Mutating a nanobody against a Vibrio Hpt domain-containing protein

The target was an Hpt domain-containing protein from Vibrio, possibly a single domain of it. All structures and binding outcomes described here were predicted by computer rather than measured.

Target sequence: MSNTEFPILDQNVVDQVVSDTGIEILPLLIDSYLDESKIRLGNIAQAVESKDGETLEFEVHTLGSTSLAIGVEALGRLSRQIEHLCLEGKHDEAFALYPQVSELAERSHSALQTLKQGL

Starting nanobody: QVQLVESGGGLVQAGGSLRLSCAASRRTSSIMSMAWFRQAPGKEREFVAKILWLGDITTYGDSVKGRFTISRDKGKNTVYLQMDSLKPEDTAVYYCAALDGLSLSVRPESFDYWGQGTQVTVSS

This is the structural model for those sequences.
Amino acid sequence: MSNTEFPILDQNVVDQVVSDTGIEILPLLIDSYLDESKIRLGNIAQAVESKDGETLEFEVHTLGSTSLAIGVEALGRLSRQIEHLCLEGKHDEAFALYPQVSELAERSHSALQTLKQGL
Amino acid sequence: QVQLVESGGGLVQAGGSLRLSCAASRRTSSIMSMAWFRQAPGKEREFVAKILWLGDITTYGDSVKGRFTISRDKGKNTVYLQMDSLKPEDTAVYYCAALDGLSLSVRPESFDYWGQGTQVTVSS
Repeated sequence: MSNTEFPILDQNVVDQVVSDTGIEILPLLIDSYLDESKIRLGNIAQAVESKDGETLEFEVHTLGSTSLAIGVEALGRLSRQIEHLCLEGKHDEAFALYPQVSELAERSHSALQTLKQGL
Repeated sequence: QVQLVESGGGLVQAGGSLRLSCAASRRTSSIMSMAWFRQAPGKEREFVAKILWLGDITTYGDSVKGRFTISRDKGKNTVYLQMDSLKPEDTAVYYCAALDGLSLSVRPESFDYWGQGTQVTVSS
């Protein structure tokens, strides 16, 4: 996995979100992220299957933005890498990274569930 | 460059309804909340409504609570303000604002980006 250099969750970002919204809101934000990211991931899978680089670019941009905002660092960074490839017109390279996105998303979702349970 | 574009303003009779829209440019990748403010002539800018991008958590100003509804389009960087039971006191320029990050602040100085505004006029 090319993204093992970044943590699955960036605790500094999570702490900042708690500071800005309150700890009681965090479970709601996590649940919303899980629901939204599953939608994005489904659209990403479909875009890869149909070789739709434009849709892939949009969806990884969205997934990247929401991931980084809540502290899902590694998945957010991989999403940005794919977005960059799309913007450079390197769509086949972007498509080839999808299995890594799928695997990292599963780990990220599991980490978020664990975080929520410890609250 | 973030660009916010408001639309949907106009003239309406008291008791009527309007729906405002605010679209953010696609390149605004870090926007995680959007809000509406308003300013009547000779008055200070007043908070109207805010929505967080995650959880769809909403906050309303006391003067509009129960009459206005903020919502967003999950497929776009667009926020809406449904304004029902409009009163002459609701007459103002309505401004869209956006903030990078997940924050519950409703102070104008906490917002990073602002639109140019759209006029809403409620006649008696």

Residues are numbered sequentially along each chain, not by an antibody scheme, and every mutation is in the binder.

The starting design sat against the target's helices. In its CDR1 loop, Arg26 lay against target Phe58, Ser29 made a backbone hydrogen bond to target Ser65, and Met32 touched target Ala69. In CDR2, Leu54 met target Tyr33 and Ile70, Gly55 made a backbone hydrogen bond to target Ser32, and Ile57 rested on target Ile25 and Leu28. Leu104 in CDR3 touched target Thr21, while framework Arg72 and Lys74 formed salt bridges with target Glu36.

Mutant 1. The mutation p.Thr28Tyr replaced a CDR1 threonine that had no stable contact with the target. The predicted direction of binding was upward, and this became the best design so far. Tyr28 lay against target Glu57 and His61, with a hydrogen bond to Glu57 and a backbone hydrogen bond to His61. Elsewhere, the binder gained contacts with target His61, Ser65 and Asp20 but lost its Arg72 salt bridge. The long, hydroxyl-tipped ring probably reached a surface that threonine engaged less readily.

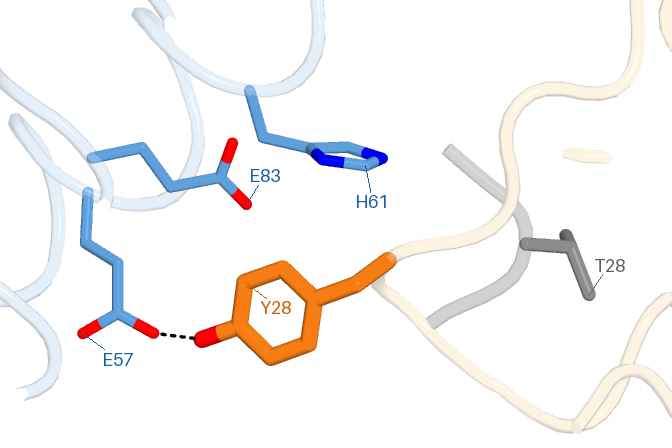
The p.Thr28Tyr site, with the old binder laid onto the new pose, the old side chain gray, the new one orange, and target Glu57, His61 and Glu83 blue. Only one of the repeated predictions is pictured each time, with dashes for its possible hydrogen bonds; the text follows the consensus of the predictions, so the two can differ.

Mutant 2. The pair p.Tyr28Ile/p.Ser103Asp changed that tyrosine and a CDR3 serine resting on target Asp20. According to the prediction, it made the binder far worse at holding the target, and it was dropped. Ile28 found no lasting partner, Asp103 only grazed target Asp20, and binder Ser29 and Met32 lost contacts. Losing the ring and bringing two acids together may both have hurt.

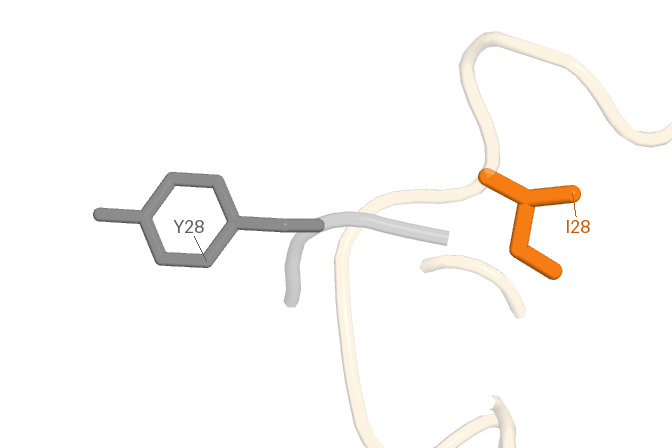
The p.Tyr28Ile site, with the old binder laid onto the new pose and no target residue near enough to draw.

Mutant 3. In p.Arg27Glu/p.Leu52His/p.Ser103Asn, the arginine had brushed target Glu54 and His61, the leucine had brushed target Thr21 and Leu29, and the serine had rested on target Asp20. Bearing these substitutions, the binder was predicted to bind far less strongly, and they were discarded. The mutant could not be placed reliably on the target, so no contacts explained the result.

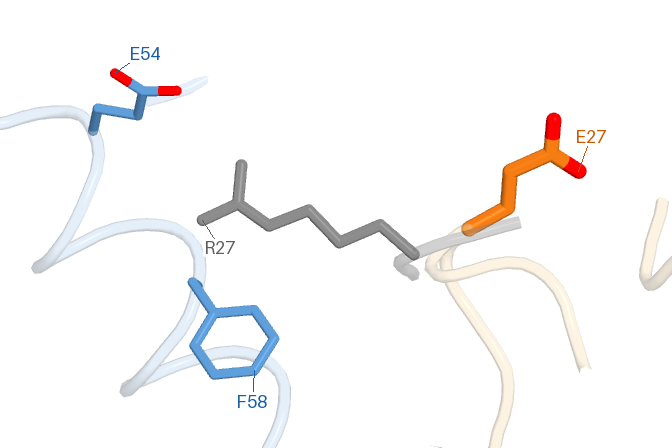
The p.Arg27Glu site, with the mutant laid onto the earlier pose beside target Glu54 and Phe58.

Mutant 4. The pair p.Met32Gln/p.Leu102Ile replaced a CDR1 methionine touching target Ser65, Thr66 and Ala69 and a CDR3 leucine touching target Ala69 and Ile70. With both made, binding was expected to be better, and both were carried forward. Gln32 kept only target Ala69, Ile102 added target Val17 to the leucine's partners, and binder Tyr28 reached target Phe58. Isoleucine's branching may have suited the hydrophobic patch, although neither mutation was tested alone.

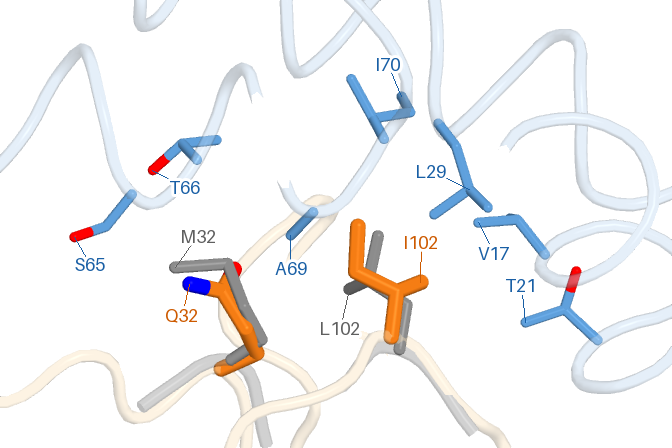
The p.Met32Gln/p.Leu102Ile sites with target Val17, Thr21, Leu29, Ser65, Thr66, Ala69 and Ile70.

Mutant 5. The pair p.Gln32Leu/p.Leu54Phe altered the glutamine on target Ala69 and a CDR2 leucine that now sat against target Leu29, Ser32 and Tyr33. When it was applied, modelled binding weakened greatly, and mutant 4 stayed ahead. Both new side chains touched target Thr66, and Phe54 kept the leucine's partners, but the pose shifted and binder Tyr28 lost its hold on target Phe58 and His61. The new packing may have come at the expense of CDR1.

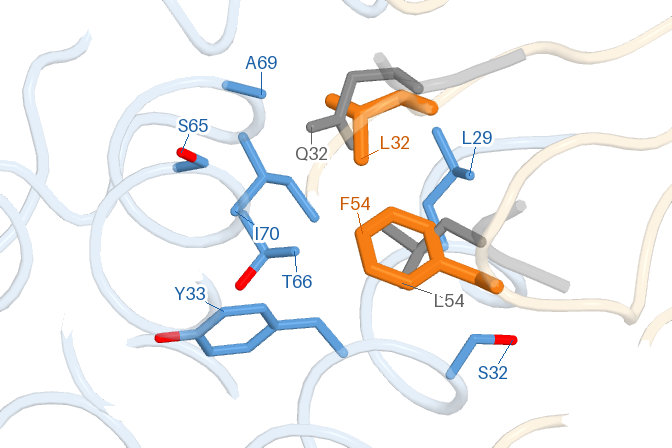
The p.Gln32Leu/p.Leu54Phe sites with target Leu29, Ser32, Tyr33, Ser65, Thr66, Ala69 and Ile70.

Mutant 6. On its own, p.Leu54Ile changed the same leucine on target Leu29, Ser32 and Tyr33. The predicted direction of binding was steeply downward, and leucine was retained. Ile54 touched target Leu29 and Thr66 but no longer Ser32 or Tyr33, and binder Ser30 lost a hydrogen bond to target Ser65. Because these isomers are similarly hydrophobic, shape was the likely cause: isoleucine branches closer to the backbone.

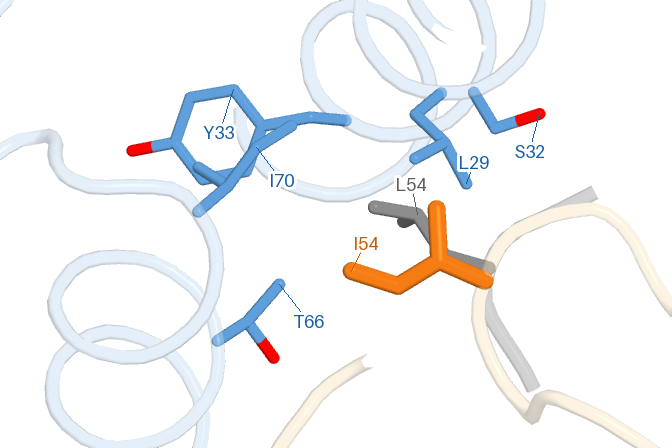
The p.Leu54Ile site with target Leu29, Ser32, Tyr33, Thr66 and Ile70.

Mutant 7. The set p.Ser29Thr/p.Leu54Ala/p.Ser103Lys changed that leucine again, along with serines lightly touching target His61 (Ser29) and target Asp20 and Thr21 (Ser103). The prediction made this binder much worse at holding the target, and it was set aside. Thr29 remained peripheral and Lys103 lay against target Asp20, but Ala54 only grazed target Ser32, and binder Ser30 lost its hydrogen bond. Alanine was probably too small to replace leucine's packing.

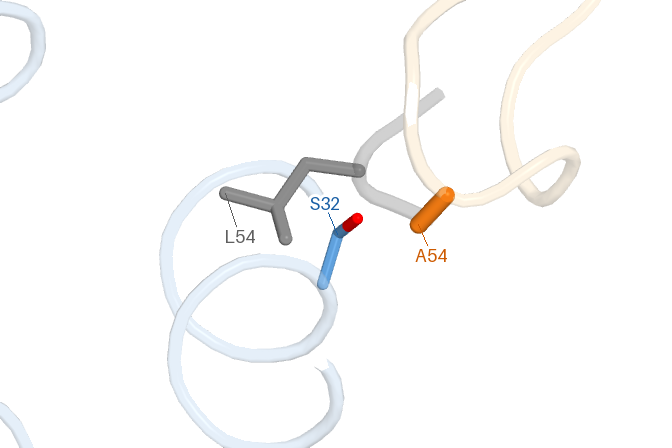
The p.Leu54Ala site with target Ser32, the old binder laid onto the new pose.

Mutant 8. In p.Ser30Asp/p.Trp53Phe/p.Gly55Ala, the serine had hydrogen-bonded to target Ser65, the tryptophan had no consistent contact, and the glycine had made a backbone hydrogen bond to target Ser32. Bearing these substitutions, the binder was predicted to bind more strongly and became the best design so far. Asp30 kept the serine's bond and added a salt bridge to target Arg80, Ala55 traded the glycine's bond for packing against target Leu28, and Phe53 stayed unengaged. Binder Gln32 gained a hydrogen bond to target Ser65, while binder Tyr28 lost its backbone bond to target His61. The charge pair and the added methyl group may both have helped.

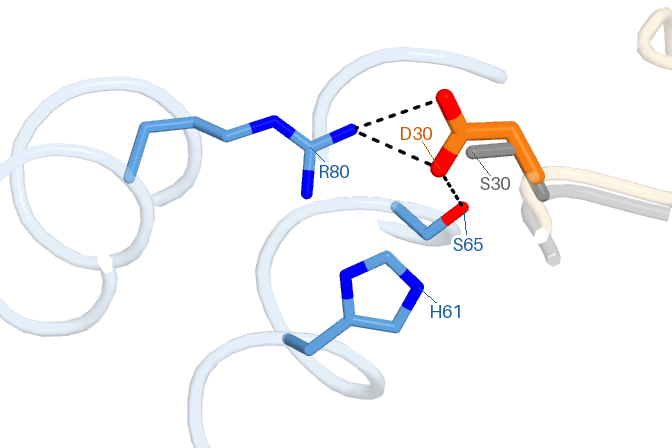
The p.Ser30Asp site with target His61, Ser65 and Arg80.

Mutant 9. The set p.Tyr28Ser/p.Asp30Asn/p.Ser103Asp replaced the tyrosine, now only brushing target His61, the aspartate bonded to target Ser65 and Arg80, and the serine on target Asp20. With these made, binding was expected to be poorer, and none was kept. Ser28 had no stable partner, and Asn30 hydrogen-bonded to target His61, Ser65 and Arg80 without a salt bridge. Asp103 put a negative charge beside target Asp20. Less favorable electrostatics at both sites was a plausible cause.

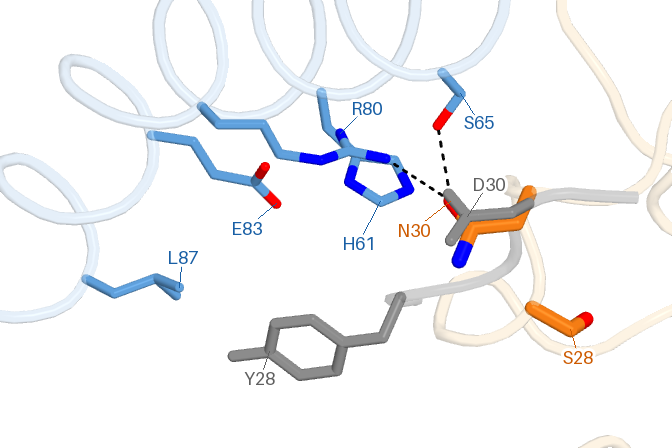
The p.Tyr28Ser/p.Asp30Asn sites with target His61, Ser65, Arg80, Glu83 and Leu87.

Mutant 10. The pair p.Tyr28Glu/p.Ile102Gln changed the tyrosine near target His61 and the isoleucine on target Val17, Ala69 and Ile70. When it was applied, computed binding weakened sharply, and it was rejected. Glu28 made no lasting contact, Gln102 merely skimmed the surface, and binder Ser29 and Gln32 lost hydrogen bonds. A polar amide probably matched the hydrophobic patch poorly, though the glutamate may have contributed.

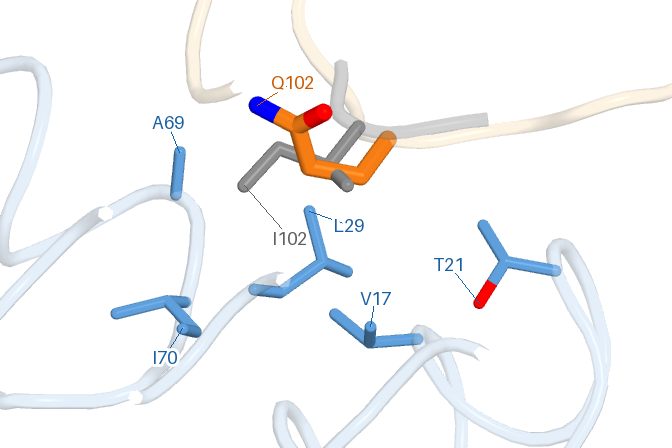
The p.Ile102Gln site with target Val17, Thr21, Leu29, Ala69 and Ile70.

Mutant 11. The pair p.Leu54Tyr/p.Ser103Asn replaced the leucine on target Leu29, Ser32 and Tyr33 and the serine on target Asp20. The predicted direction was strongly downward, leaving mutant 8 in place. Tyr54 kept the leucine's partners, added target Thr66 and Ile70, and hydrogen-bonded to the Thr66 backbone, while Asn103 only brushed target Asp20 and Thr21. These contacts did not readily explain so large a drop.

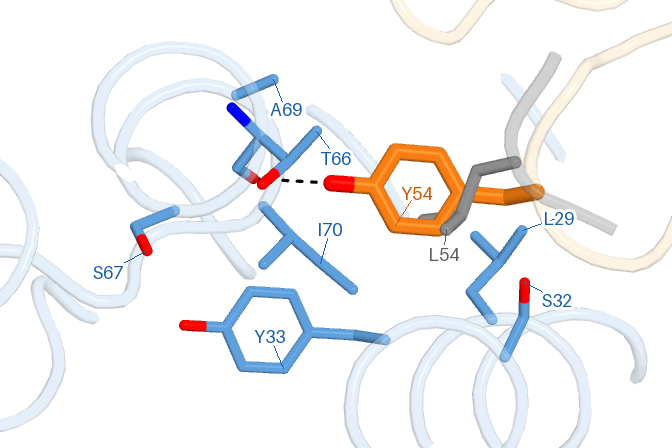
The p.Leu54Tyr site with target Leu29, Ser32, Tyr33, Thr66, Ser67, Ala69 and Ile70.

Mutant 12. In p.Arg26Lys/p.Gln32Val/p.Ala55Thr, the arginine by now had no stable contact, the glutamine had engaged target Ser65 and Ala69, and the alanine had touched target Leu28. According to the prediction, the mutant held the target far less well, and it was dropped. Lys26 stayed free, and Val32 hardly reached target Ala69. Thr55 met target Leu29, which binder Ile102 also gained and binder Leu54 lost. Valine's lack of a hydrogen-bonding side chain and the rearranged CDR2 packing may both have mattered.

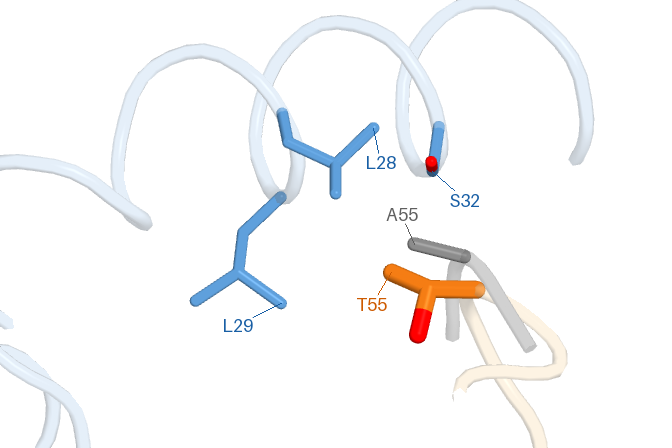
The p.Ala55Thr site with target Leu28, Leu29 and Ser32.

Mutant 13. The pair p.Tyr28Thr/p.Ser103Ile returned the tyrosine near target His61 to threonine and replaced the serine on target Asp20. With both made, binding was expected to be poorer, and neither was kept. Yet Thr28 touched target Phe58 and His61, with a backbone hydrogen bond to the latter, binder Asp30 also bonded to that histidine, and Ile103 stayed on target Asp20. The contacts gave no clear explanation, although covering an acid with a hydrophobic side chain may have been costly.

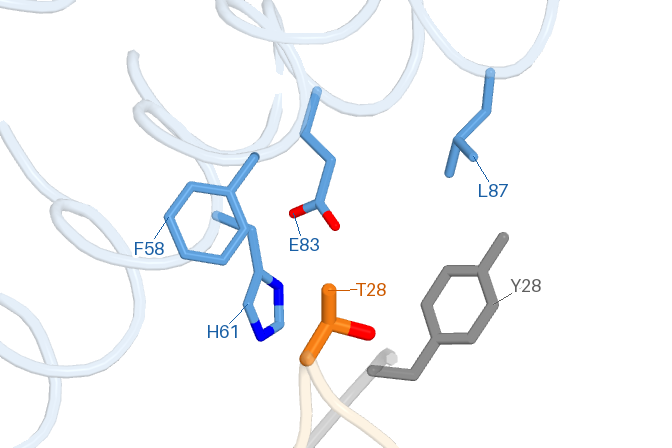
The p.Tyr28Thr site with target Phe58, His61, Glu83 and Leu87.

Mutant 14. The pair p.Arg26Leu/p.Leu54Trp changed the unengaged arginine and the leucine on target Leu29, Ser32 and Tyr33. When it was applied, predicted binding weakened greatly, and it was discarded. Leu26 found no partner, while Trp54 added target Glu36, Thr66 and Ile70 to the leucine's contacts. Binder Gln32 lost its hydrogen bond, and binder Ala55 and Ser103 lost their packing, suggesting that the bulky ring disturbed the surrounding fit.

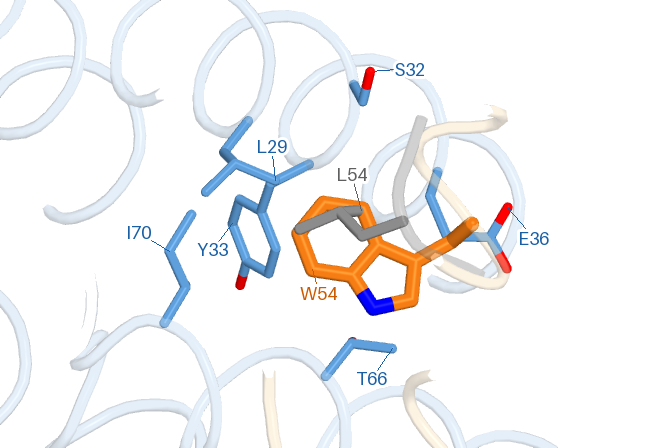
The p.Leu54Trp site with target Leu29, Ser32, Tyr33, Glu36, Thr66 and Ile70.

Mutant 15. The pair p.Asp30Arg/p.Leu104Phe replaced the aspartate bonded to target Ser65 and Arg80 and a CDR3 leucine that touched target Thr21 and shared a backbone-to-backbone hydrogen bond with target Asp20. Bearing both, the binder was predicted to bind much less strongly, and it was set aside. Arg30 formed a salt bridge with target Glu57 and touched Phe58 and His61 nearby, while Phe104 lay across target Val17, Asp20, Thr21 and Leu29. The pose moved, and binder Ser29, Gln32 and Ala55 lost earlier contacts. Charge reversal, added bulk or both may have displaced the loops.

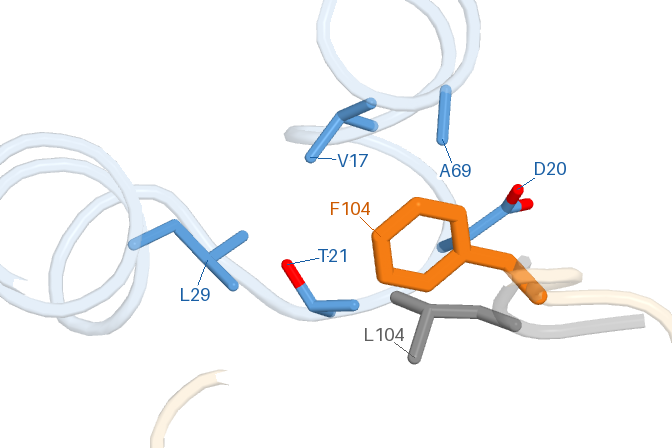
The p.Leu104Phe site with target Val17, Asp20, Thr21, Leu29 and Ala69, the old binder laid onto the new pose.

Mutant 16. The pair p.Asp30Gln/p.Leu52Phe changed the same aspartate on target Ser65 and Arg80 and a CDR2 leucine that grazed target Leu29. The predicted direction was sharply downward, and the pair was rejected. Phe52 settled against target Leu29, but Gln30 only skimmed target Ser65, Leu68 and Arg80. Binder Gln32 and Leu104 lost hydrogen bonds, and binder Ser103 its packing. The loss of aspartate's polar interactions probably contributed.

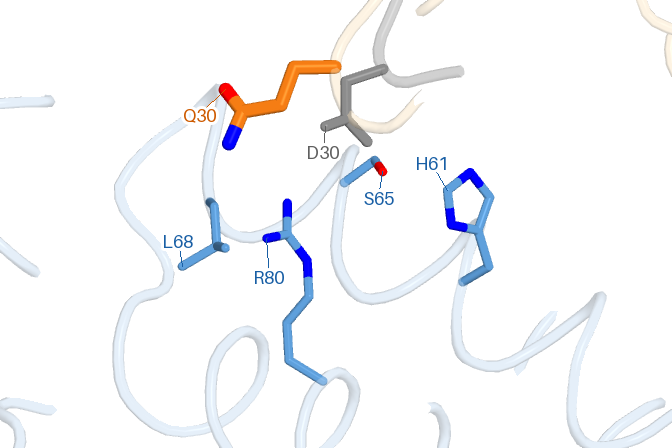
The p.Asp30Gln site with target His61, Ser65, Leu68 and Arg80.

The best design overall was mutant 8, which carried p.Thr28Tyr/p.Ser30Asp/p.Met32Gln/p.Trp53Phe/p.Gly55Ala/p.Leu102Ile. It was predicted to bind far better than the starting design, with a confidently modelled interface.

Final sequence: QVQLVESGGGLVQAGGSLRLSCAASRRYSDIQSMAWFRQAPGKEREFVAKILFLADITTYGDSVKGRFTISRDKGKNTVYLQMDSLKPEDTAVYYCAALDGISLSVRPESFDYWGQGTQVTVSS

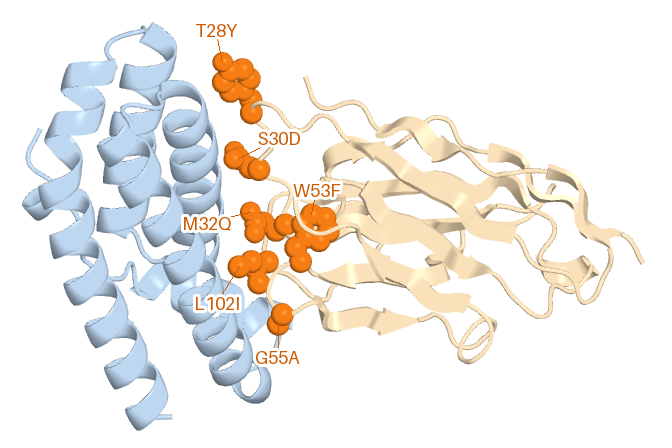
The final complex, with the target pale blue, the binder pale orange and side chains that differ from the start as orange spheres.

Against this target, the predictions favored a polar CDR1 alongside closely fitted hydrophobic residues in CDR2 and CDR3. In CDR1, that meant an acidic Asp30 facing target Arg80 and Ser65, a hydrogen-bonding Gln32 by target Ser65 and Ala69, and a backbone bond from Ser29 to target His61. Binder Tyr28 helped when introduced alone, though it made little contact in the final model. In CDR2, they favored Leu54 against target Leu29, Ser32 and Tyr33, with small Ala55 and aliphatic Ile57 on target Leu28. In CDR3, they favored Ile102 on target Val17, Ala69 and Ile70, a small neutral Ser103 by target Asp20, and Leu104 on target Thr21.

The clearest change to avoid was replacing binder Leu54: even isoleucine alone was predicted to bind far worse, as was every mutant with alanine or an aromatic residue there. The predictions also disfavored mutants that removed the acid at binder position 30, made position 102 polar or enlarged Ser103, although those mutations always came with others. Extra contacts at one residue did not ensure better predicted binding, so each gain had to be weighed against the fit of the whole interface.